# Mutating an antibody Fv against a helix-turn-helix regulator

The target is a helix-turn-helix transcriptional regulator from Actinomycetes.

Target sequence: MPVSPDLSAPTVDLHTAADVLGIGRSTAYKLASAGDFPAKVIRAGRRYRVVSADLRRLISVDDAA

Starting Fv, numbered sequentially along each chain: VH: QVQLVQSGAEVKKPGSSVKVSCKASGGTFGEDAVSWVRQAPGQGLEWMGWILAAFDKTNYAQKFQGRVIITADESSNTAYMELNSLKSEDTAVYYCAKDGELYDSTNGGSITYAMDIWGQGTMVTVSS VL: DIVLTQTPLSLPVSLGDQASISCRSSQSLLHSNGNTYLHWYLQKPGQSPKLLIYKVSNRLSGVPDRFSGSGSGTDFTLKISRVEAEDLGVYFCSQDVNLDLLTFGAGTKLELK

Here is the predicted structure of the unmutated complex.
């Protein structure tokens, strides 16, 4: 049951952020771990989470097209 | 609740290989890491490596680098640990453990992950 | 490698005693992100290890409040305010400050006198 990602929470998981930005999953992990992910990331155990406010900002720029 | 069910006990000869399976039931691995930890008889716990299958990421303990291969098959919800070139000192119980999503109440609250779900263990005996 | 040293290695108790287990790390377990990656596990006889406490002081759901974790930097303590029979077993501390290396302490066996 597909739904639009919920970006109202303070963070989203890296997979969701990668899907929103059209980045492959393994690439997203490499970028996050290198500090090069397009939105701010936070380490959570062995995973990364993405700050929703940054992700929303990137999406609104994409709407200009 | 997800449960981890491991393959049965194995008896192996020195120089051979073993592949232990770890199947998630009642759910999937999802985006969670699966670690492999072993325990020789009467000894402590020794981490071997982890996999984040959803991200094509593996990490191996240096001691096992080149001898261990950790894989996962998302279609069967099964992770695998293969240990090659077995020696008698590889006799141990081998556990898989999955990270679960947990709440951390510090720093204003946050989501974190830690190994909260463990398989039952698989005894691997290496003897001539 | 980050070495975790547990003391004592064996802790004989009577039921109802308070128990205290120390874990000392060769390096600080405080990450630059402000988190301290020190965890506690219990392995009861014949069972798999089970997570009790993560990130120093967070009890896993279902862990009784007689268990408490504390500490910072390199020195950590697990306390059991009143030991019950179900608490017997081997306690391990662990760390994963850096994702490429997880280590465990050697364990503390909590056993009846």
């Amino acid at each position: 049951m597909p739904v639009s990602p919920d970006l109202s929470a303070p963070t989203v998981d890296l997979h969701t952020a990668a899907d929103v930005l059209g980045i492959g999953r393994s690439t997203a992990y490499k970028l996050a771990s290198a500090g090069d992910f397009p939105a701010k990331v936070i380490r959570a155990g062995r995973r990364y989470r993405v700050v929703s406010a940054d992700l929303r900002r990137l999406i609104s720029v994409d709407d200009a097209a | 609740q997800v449960q981890l069910v491991q393959s049965g006990a194995e008896v192996k000869k020195p120089g051979s290989s073993v592949k232990v399976s770890c199947k998630a039931s009642g759910g999937t691995f999802g985006e969670d890491a699966v670690s492999w930890v072993r325990q020789a008889p009467g000894q402590g716990l020794e981490w071997m490596g982890w996999i984040l299958a959803a991200f094509d990421k593996t990490n191996y303990a240096q001691k096992f680098q080149g001898r261990v291969i950790i894989t996962a098959d998302e279609s069967s919800n099964t992770a695998y640990m293969e240990l090659n070139s077995l020696k008698s000192e590889d006799t141990a119980v081998y556990y898989c453990a999955k990270d679960g999503e947990l709440y951390d109440s510090t720093n204003g609250g946050s989501i974190t992950y830690a190994m909260d779900i463990w398989g039952q263990g698989t005894m691997v005996t290496v003897s001539s | 490698d980050i070495v975790l040293t547990q003391t004592p290695l064996s802790l004989p108790v009577s039921l109802g005693d308070q128990a205290s287990i120390s874990c000392r790390s060769s390096q600080s377990l405080l990450h630059s992100n402000g988190n301290t990656y020190l965890h506690w596990y219990l392995q009861k006889p014949g069972q798999s290890p089970k997570l009790l406490i993560y990130k120093v002081s967070n009890r896993l759901s279902g862990v009784p409040d007689r268990f408490s974790g504390s500490g910072s930097g390199t020195d950590f303590t697990l306390k059991i305010s009143r030991v019950e029979a179900e608490d017997l077993g081997v306690y391990f501390c662990s760390q994963d400050v850096n994702l490429d290396l997880l280590t465990f302490g050697a364990g503390t066996k909590l056993e009846l006198k």

Every structure and change in binding described here is a prediction, not a measurement.

## Trial 1: light D96S + N98Y

Light Asp96 and Asn98 sit in CDR-L3, with unknown contacts because the starting design cannot be placed reliably on the target. The pair is predicted to weaken binding. Placement stays uncertain, offering no explanation, and the starting design remains the baseline.

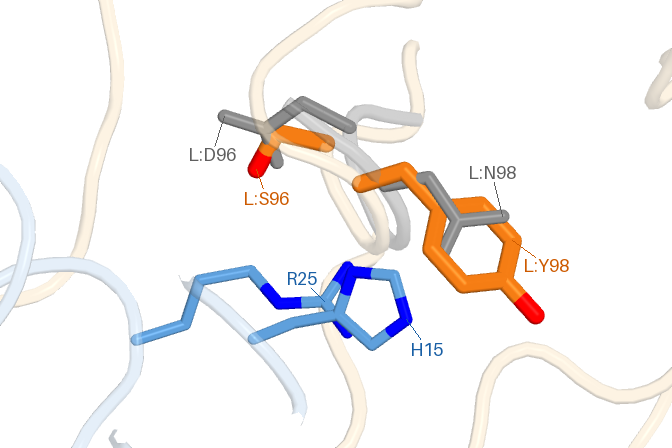
Light D96S + N98Y near target His15 and Arg25, with the old binder laid onto the new pose, old side chains gray, new ones orange and target residues blue. The close-ups each come from a single predicted structure, whose polar contacts are dashed; the discussion ignores those that don't recur across predictions.

## Trial 2: heavy Y103R + G108P

Heavy Tyr103 and Gly108, in CDR-H3, likewise have no known contacts. This variant is superior by the score and becomes the baseline. It now has a defined pose, yet neither new residue touches the target consistently. Proline may stiffen the loop, but neither mutation is tested alone.

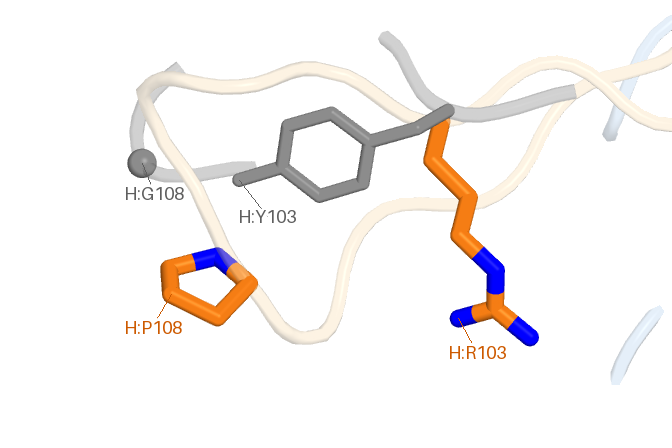
Heavy Y103R + G108P, with no target residue close enough to draw.

## Trial 3: heavy F55L

Heavy Phe55, in CDR-H2, rests against the target's helical residues Leu14, Arg25 and Tyr29. Leucine is predicted to weaken binding and is dropped. The pose becomes uncertain; a smaller, nonaromatic side chain probably covers this patch less well.

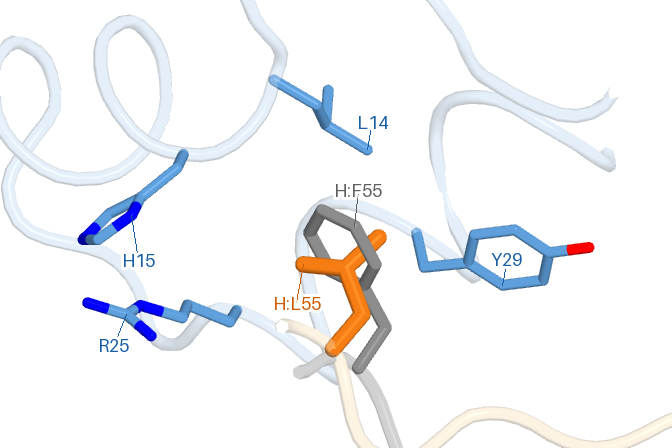
Heavy F55L with target Leu14, His15, Arg25 and Tyr29.

## Trial 4: heavy I111Y + T112M

In CDR-H3, heavy Ile111 lies against target Arg49, and heavy Thr112 hydrogen-bonds to the backbone of target Gly45. The pair is inferior by the score and is set aside. No dependable pose emerges. Methionine lacks threonine's hydroxyl and tyrosine is bulkier than isoleucine, so either could be responsible.

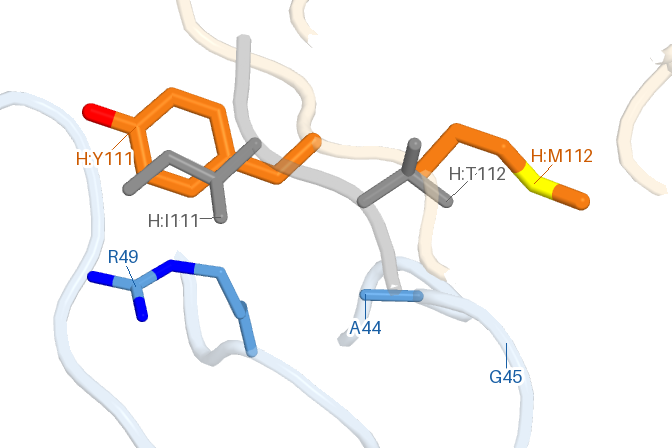
Heavy I111Y + T112M with target Ala44, Gly45 and Arg49.

## Trial 5: light V97L

Light Val97, in CDR-L3, hydrogen-bonds through its backbone to target Arg43. Predicted binding is essentially unchanged, so valine stays. Leucine keeps the bond, as suits a main-chain contact, and heavy Phe55 picks up target His15 without evident benefit.

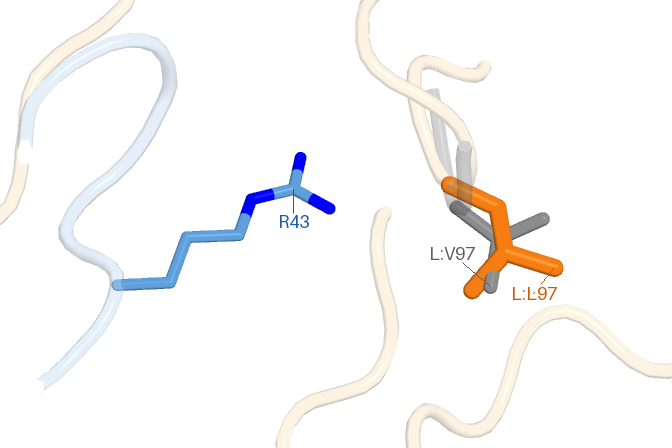
Light V97L with target Arg43.

## Trial 6: heavy I111L

Heavy Ile111, which leans on target Arg49, now changes alone. Leucine is predicted to weaken binding, and the baseline stands. The Fv has no clear placement. Since the two residues are isomers, shape seems to matter, perhaps isoleucine's branch next to the backbone.

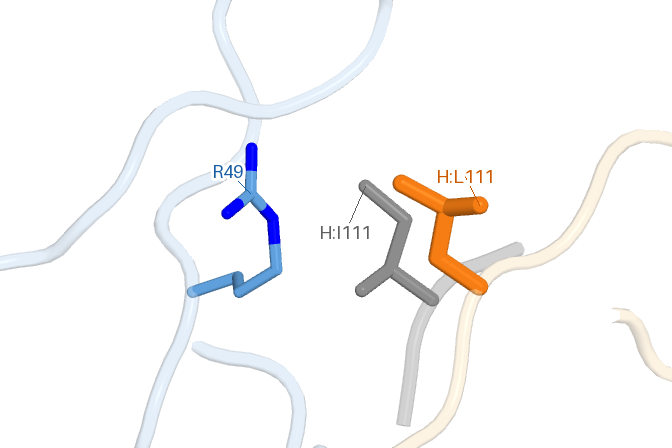
Heavy I111L with target Arg49.

## Trial 7: heavy L52A + light L101I

Heavy Leu52, in CDR-H2, touches target Tyr29, while light Leu101, in CDR-L3, has no lasting target contact. By the score the variant is inferior, and it is discarded. Its pose is unresolved. Alanine may be too short to reach Tyr29, though the light mutation could contribute.

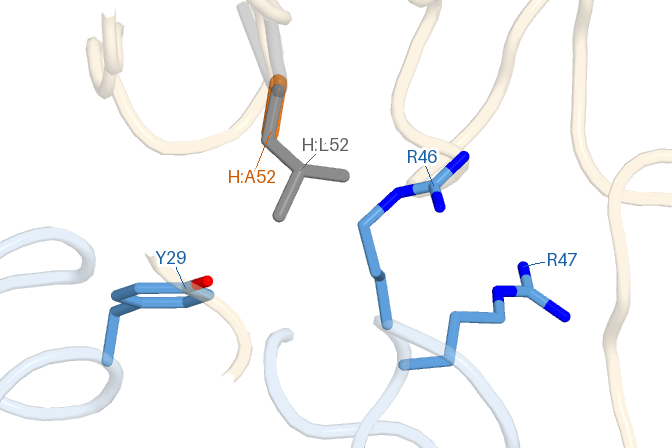
Heavy L52A with target Tyr29, Arg46 and Arg47.

## Trial 8: heavy L52T + light N98G

Heavy Leu52, against target Tyr29, changes together with light Asn98, which only grazes target Arg43. The combination is predicted to weaken binding and is not kept. With no reliable pose, the cause is speculative: threonine also shortens position 52, and glycine may loosen CDR-L3.

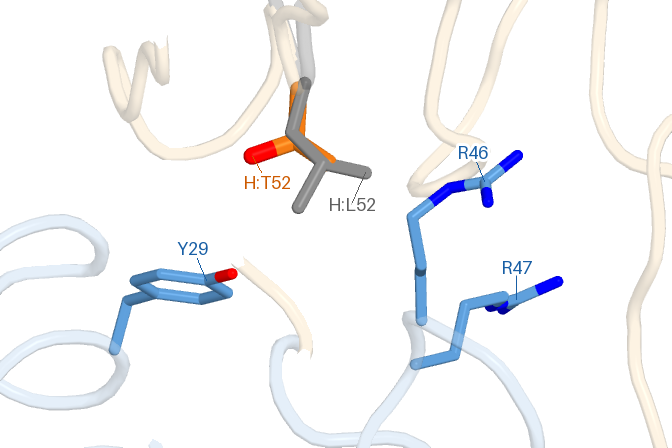
Heavy L52T with target Tyr29, Arg46 and Arg47.

## Trial 9: heavy D99E

Heavy Asp99, in CDR-H3, forms a salt bridge with Arg46 in a target loop. Glutamate proves inferior by the score, so aspartate stays. The pose becomes doubtful although the charge is preserved, suggesting that one extra methylene misplaces the carboxylate.

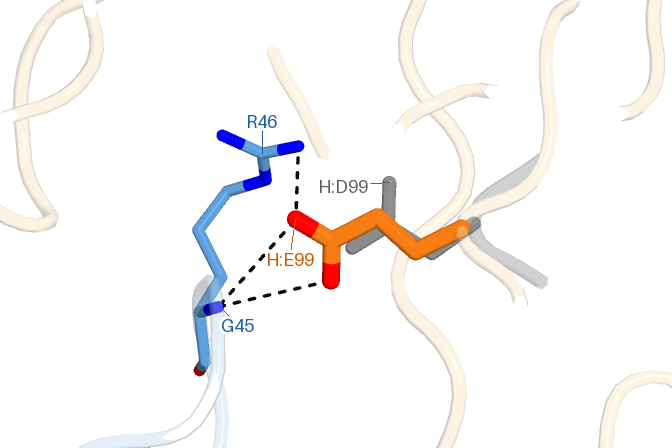
Heavy D99E with target Gly45 and Arg46.

## Trial 10: heavy D56N

Heavy Asp56, in CDR-H2, has no persistent target partner. The score hardly moves, and the baseline is retained. Asparagine merely brushes target Ser26, so the charge at this peripheral position appears to matter little.

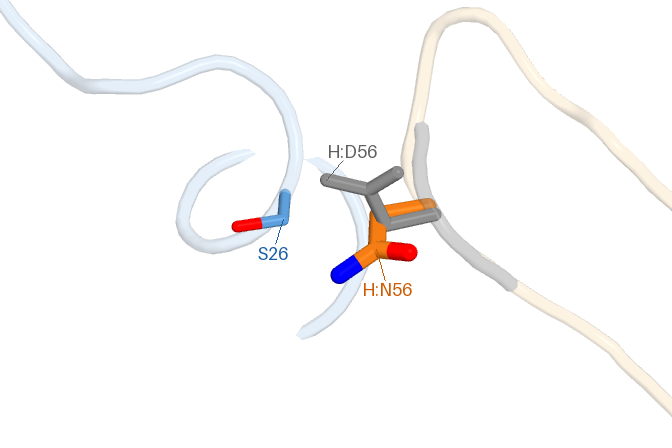
Heavy D56N with target Ser26.

## Trial 11: heavy F55Q + G109F

Heavy Phe55 covers target Leu14, Arg25 and Tyr29, while heavy Gly109, in CDR-H3, just reaches target Pro10. The pair is predicted to weaken binding greatly and is rejected. No clear pose remains. Losing the ring probably hurts, as in trial 3, and bulk at 109 may add strain.

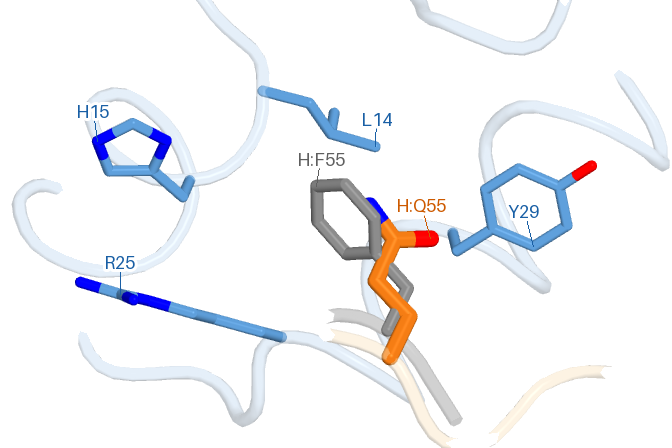
Heavy F55Q with target Leu14, His15, Arg25 and Tyr29.

## Trial 12: heavy S35H + light Y37E

Heavy Ser35, in CDR-H1, lightly touches target Arg46, and light Tyr37, in CDR-L1, lies against target Arg43. This variant is inferior by the score and goes no further. Its placement is uncertain. Histidine may crowd Arg46, or glutamate's charge may not compensate for the lost ring.

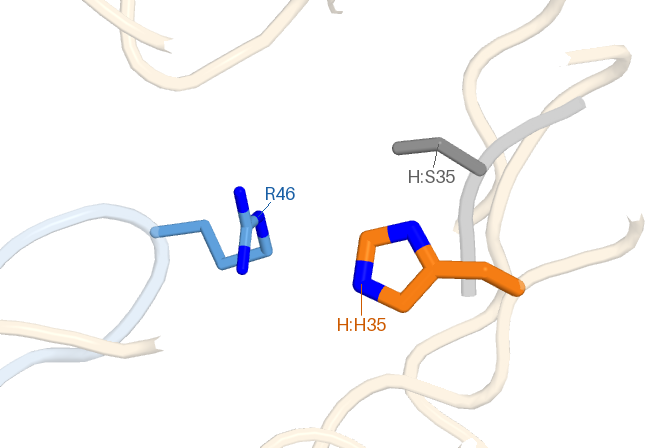
Heavy S35H with target Arg46.

## Trial 13: heavy E31D

Heavy Glu31, in CDR-H1, hydrogen-bonds to target His15, forms a salt bridge with Arg47 and presses against both, while sitting near the like-charged target Asp13. Aspartate is predicted to strengthen binding greatly and enters the baseline.

It keeps the His15 contacts, the salt bridge and the acidic neighbor, but stops packing against Arg47. Heavy Phe55 gains target His15 and heavy Thr112 gains target Ala44, while light Leu99 loses target Tyr48. The shorter acid may let the loops seat better, though these shifts do not fully explain so large a gain.

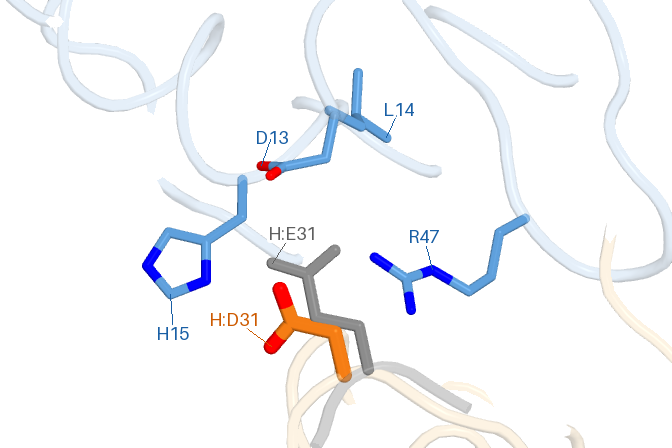
Heavy E31D with target Asp13, Leu14, His15 and Arg47.

## Trial 14: heavy A54E + Y113L

Heavy Ala54, in CDR-H2, skims target Arg25. Heavy Tyr113, in CDR-H3, rests on target Ala44 and Arg47 and hydrogen-bonds to Arg49. The pair is far inferior by the score and is dropped. It cannot be placed with confidence. Losing tyrosine's ring and hydroxyl is a plausible cause, but glutamate may also fit poorly.

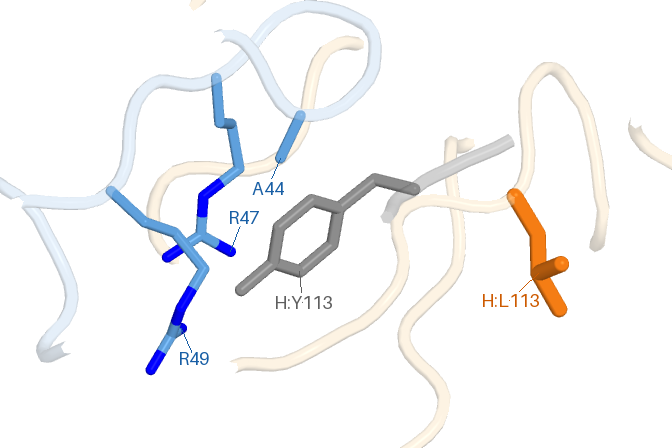
Heavy Y113L, laid onto the earlier design's pose, with target Ala44, Arg47 and Arg49.

## Trial 15: heavy G30D + L52K

Heavy Gly30, in CDR-H1, makes no regular target contact, and heavy Leu52 touches target Tyr29. Together the mutations are predicted to strengthen binding, and both join the baseline.

Heavy Asp30 takes over the salt bridge to target Arg47 from heavy Asp31, which now packs against that arginine and hydrogen-bonds to the backbone of target Leu14 and His15. Heavy Lys52 still lies against Tyr29 and adds hydrogen bonds to it and to the target Arg46 backbone. Heavy Ala33 and Trp50 lose contact with Arg46. Lysine plausibly offers reach that alanine and threonine lack, plus a polar tip, but the credit cannot be divided between the mutations.

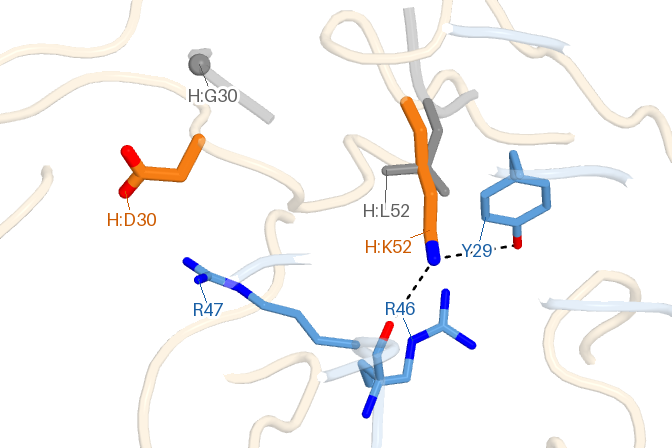
Heavy G30D + L52K with target Tyr29, Arg46 and Arg47.

## Trial 16: heavy A54S + S105P

Heavy Ala54 now hydrogen-bonds through its backbone to target Arg25, while heavy Ser105, in CDR-H3, has no stable contact. Predicted binding stays level, and neither mutation is kept. Ser54 also bonds to Arg25 and Pro105 finds no partner, so the interface seems to gain nothing new.

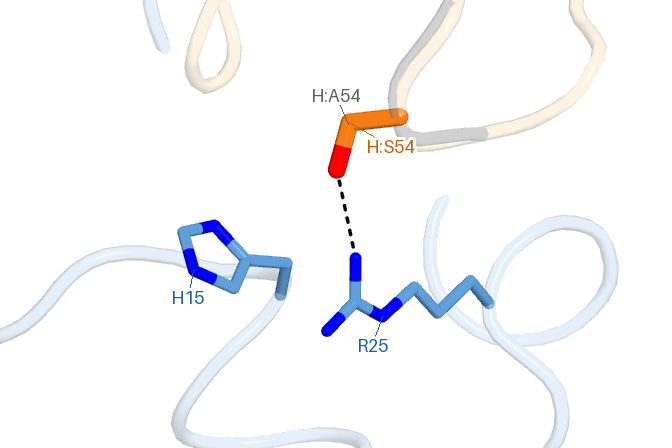
Heavy A54S with target His15 and Arg25.

## Trial 17: heavy A54S + S110D

Heavy Ala54, with its backbone bond to target Arg25, changes alongside heavy Ser110, a CDR-H3 residue with no consistent partner. The variant about matches the baseline by the score and is not adopted. Ser54 again bonds to Arg25, while Asp110 engages nothing steadily. An unpaired acid apparently adds little, even against an arginine-rich target.

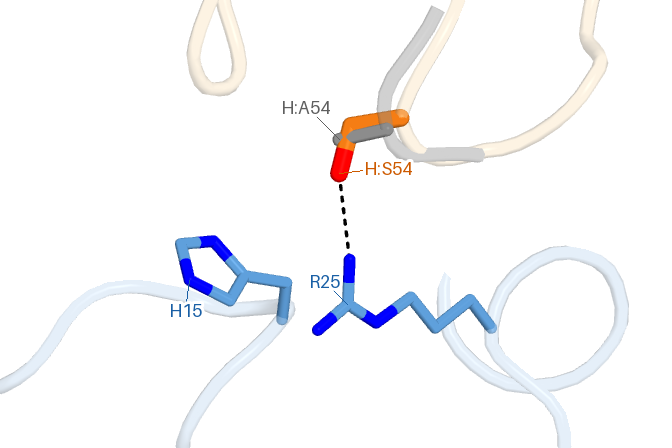
Heavy A54S in this variant, with target His15 and Arg25.

## What this target wants from a binder

The best design comes from trial 15 and carries heavy G30D + E31D + L52K + Y103R + G108P. It is far superior to the start by the score, with a confidently predicted interface.

Final sequence: VH: QVQLVQSGAEVKKPGSSVKVSCKASGGTFDDDAVSWVRQAPGQGLEWMGWIKAAFDKTNYAQKFQGRVIITADESSNTAYMELNSLKSEDTAVYYCAKDGELRDSTNPGSITYAMDIWGQGTMVTVSS VL: DIVLTQTPLSLPVSLGDQASISCRSSQSLLHSNGNTYLHWYLQKPGQSPKLLIYKVSNRLSGVPDRFSGSGSGTDFTLKISRVEAEDLGVYFCSQDVNLDLLTFGAGTKLELK

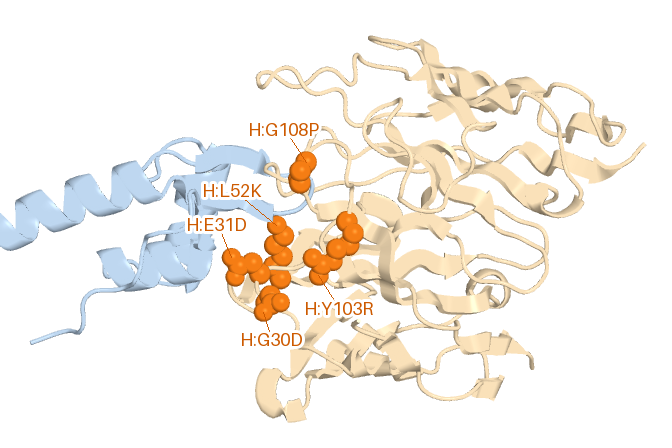
The final complex, with the target pale blue, the binder pale orange and side chains that differ from the start as orange spheres.

The predictions favor precisely placed acids facing the target's arginines. Heavy Asp30 and Asp32 pair with Arg47, heavy Asp99 with Arg46, light Asp96 with Arg43 and Arg46, and heavy framework Glu74 with Arg25. At heavy 31 and 99, single mutations favor aspartate over glutamate.

On the target's helices, the predictions favor an aromatic ring at heavy 55, covering Leu14, His15 and Tyr29, and probably a long side chain such as lysine at heavy 52. Along the target's strands and loop, they support keeping heavy Thr112 for its bond to Gly45, heavy Tyr113 against Ala44, Arg46 and Arg47, and light Tyr37 against Arg43, although these three are changed only in pairs. Heavy Arg103 and Pro108 are worth keeping together despite lacking direct contacts.

The changes to avoid are removing those aromatic rings, shortening heavy 52 and assuming that similar residues are interchangeable: even leucine for heavy Ile111 is predicted to weaken binding. The tested mutations at backbone contacts or the periphery, such as light V97L and heavy D56N, bring little predicted benefit.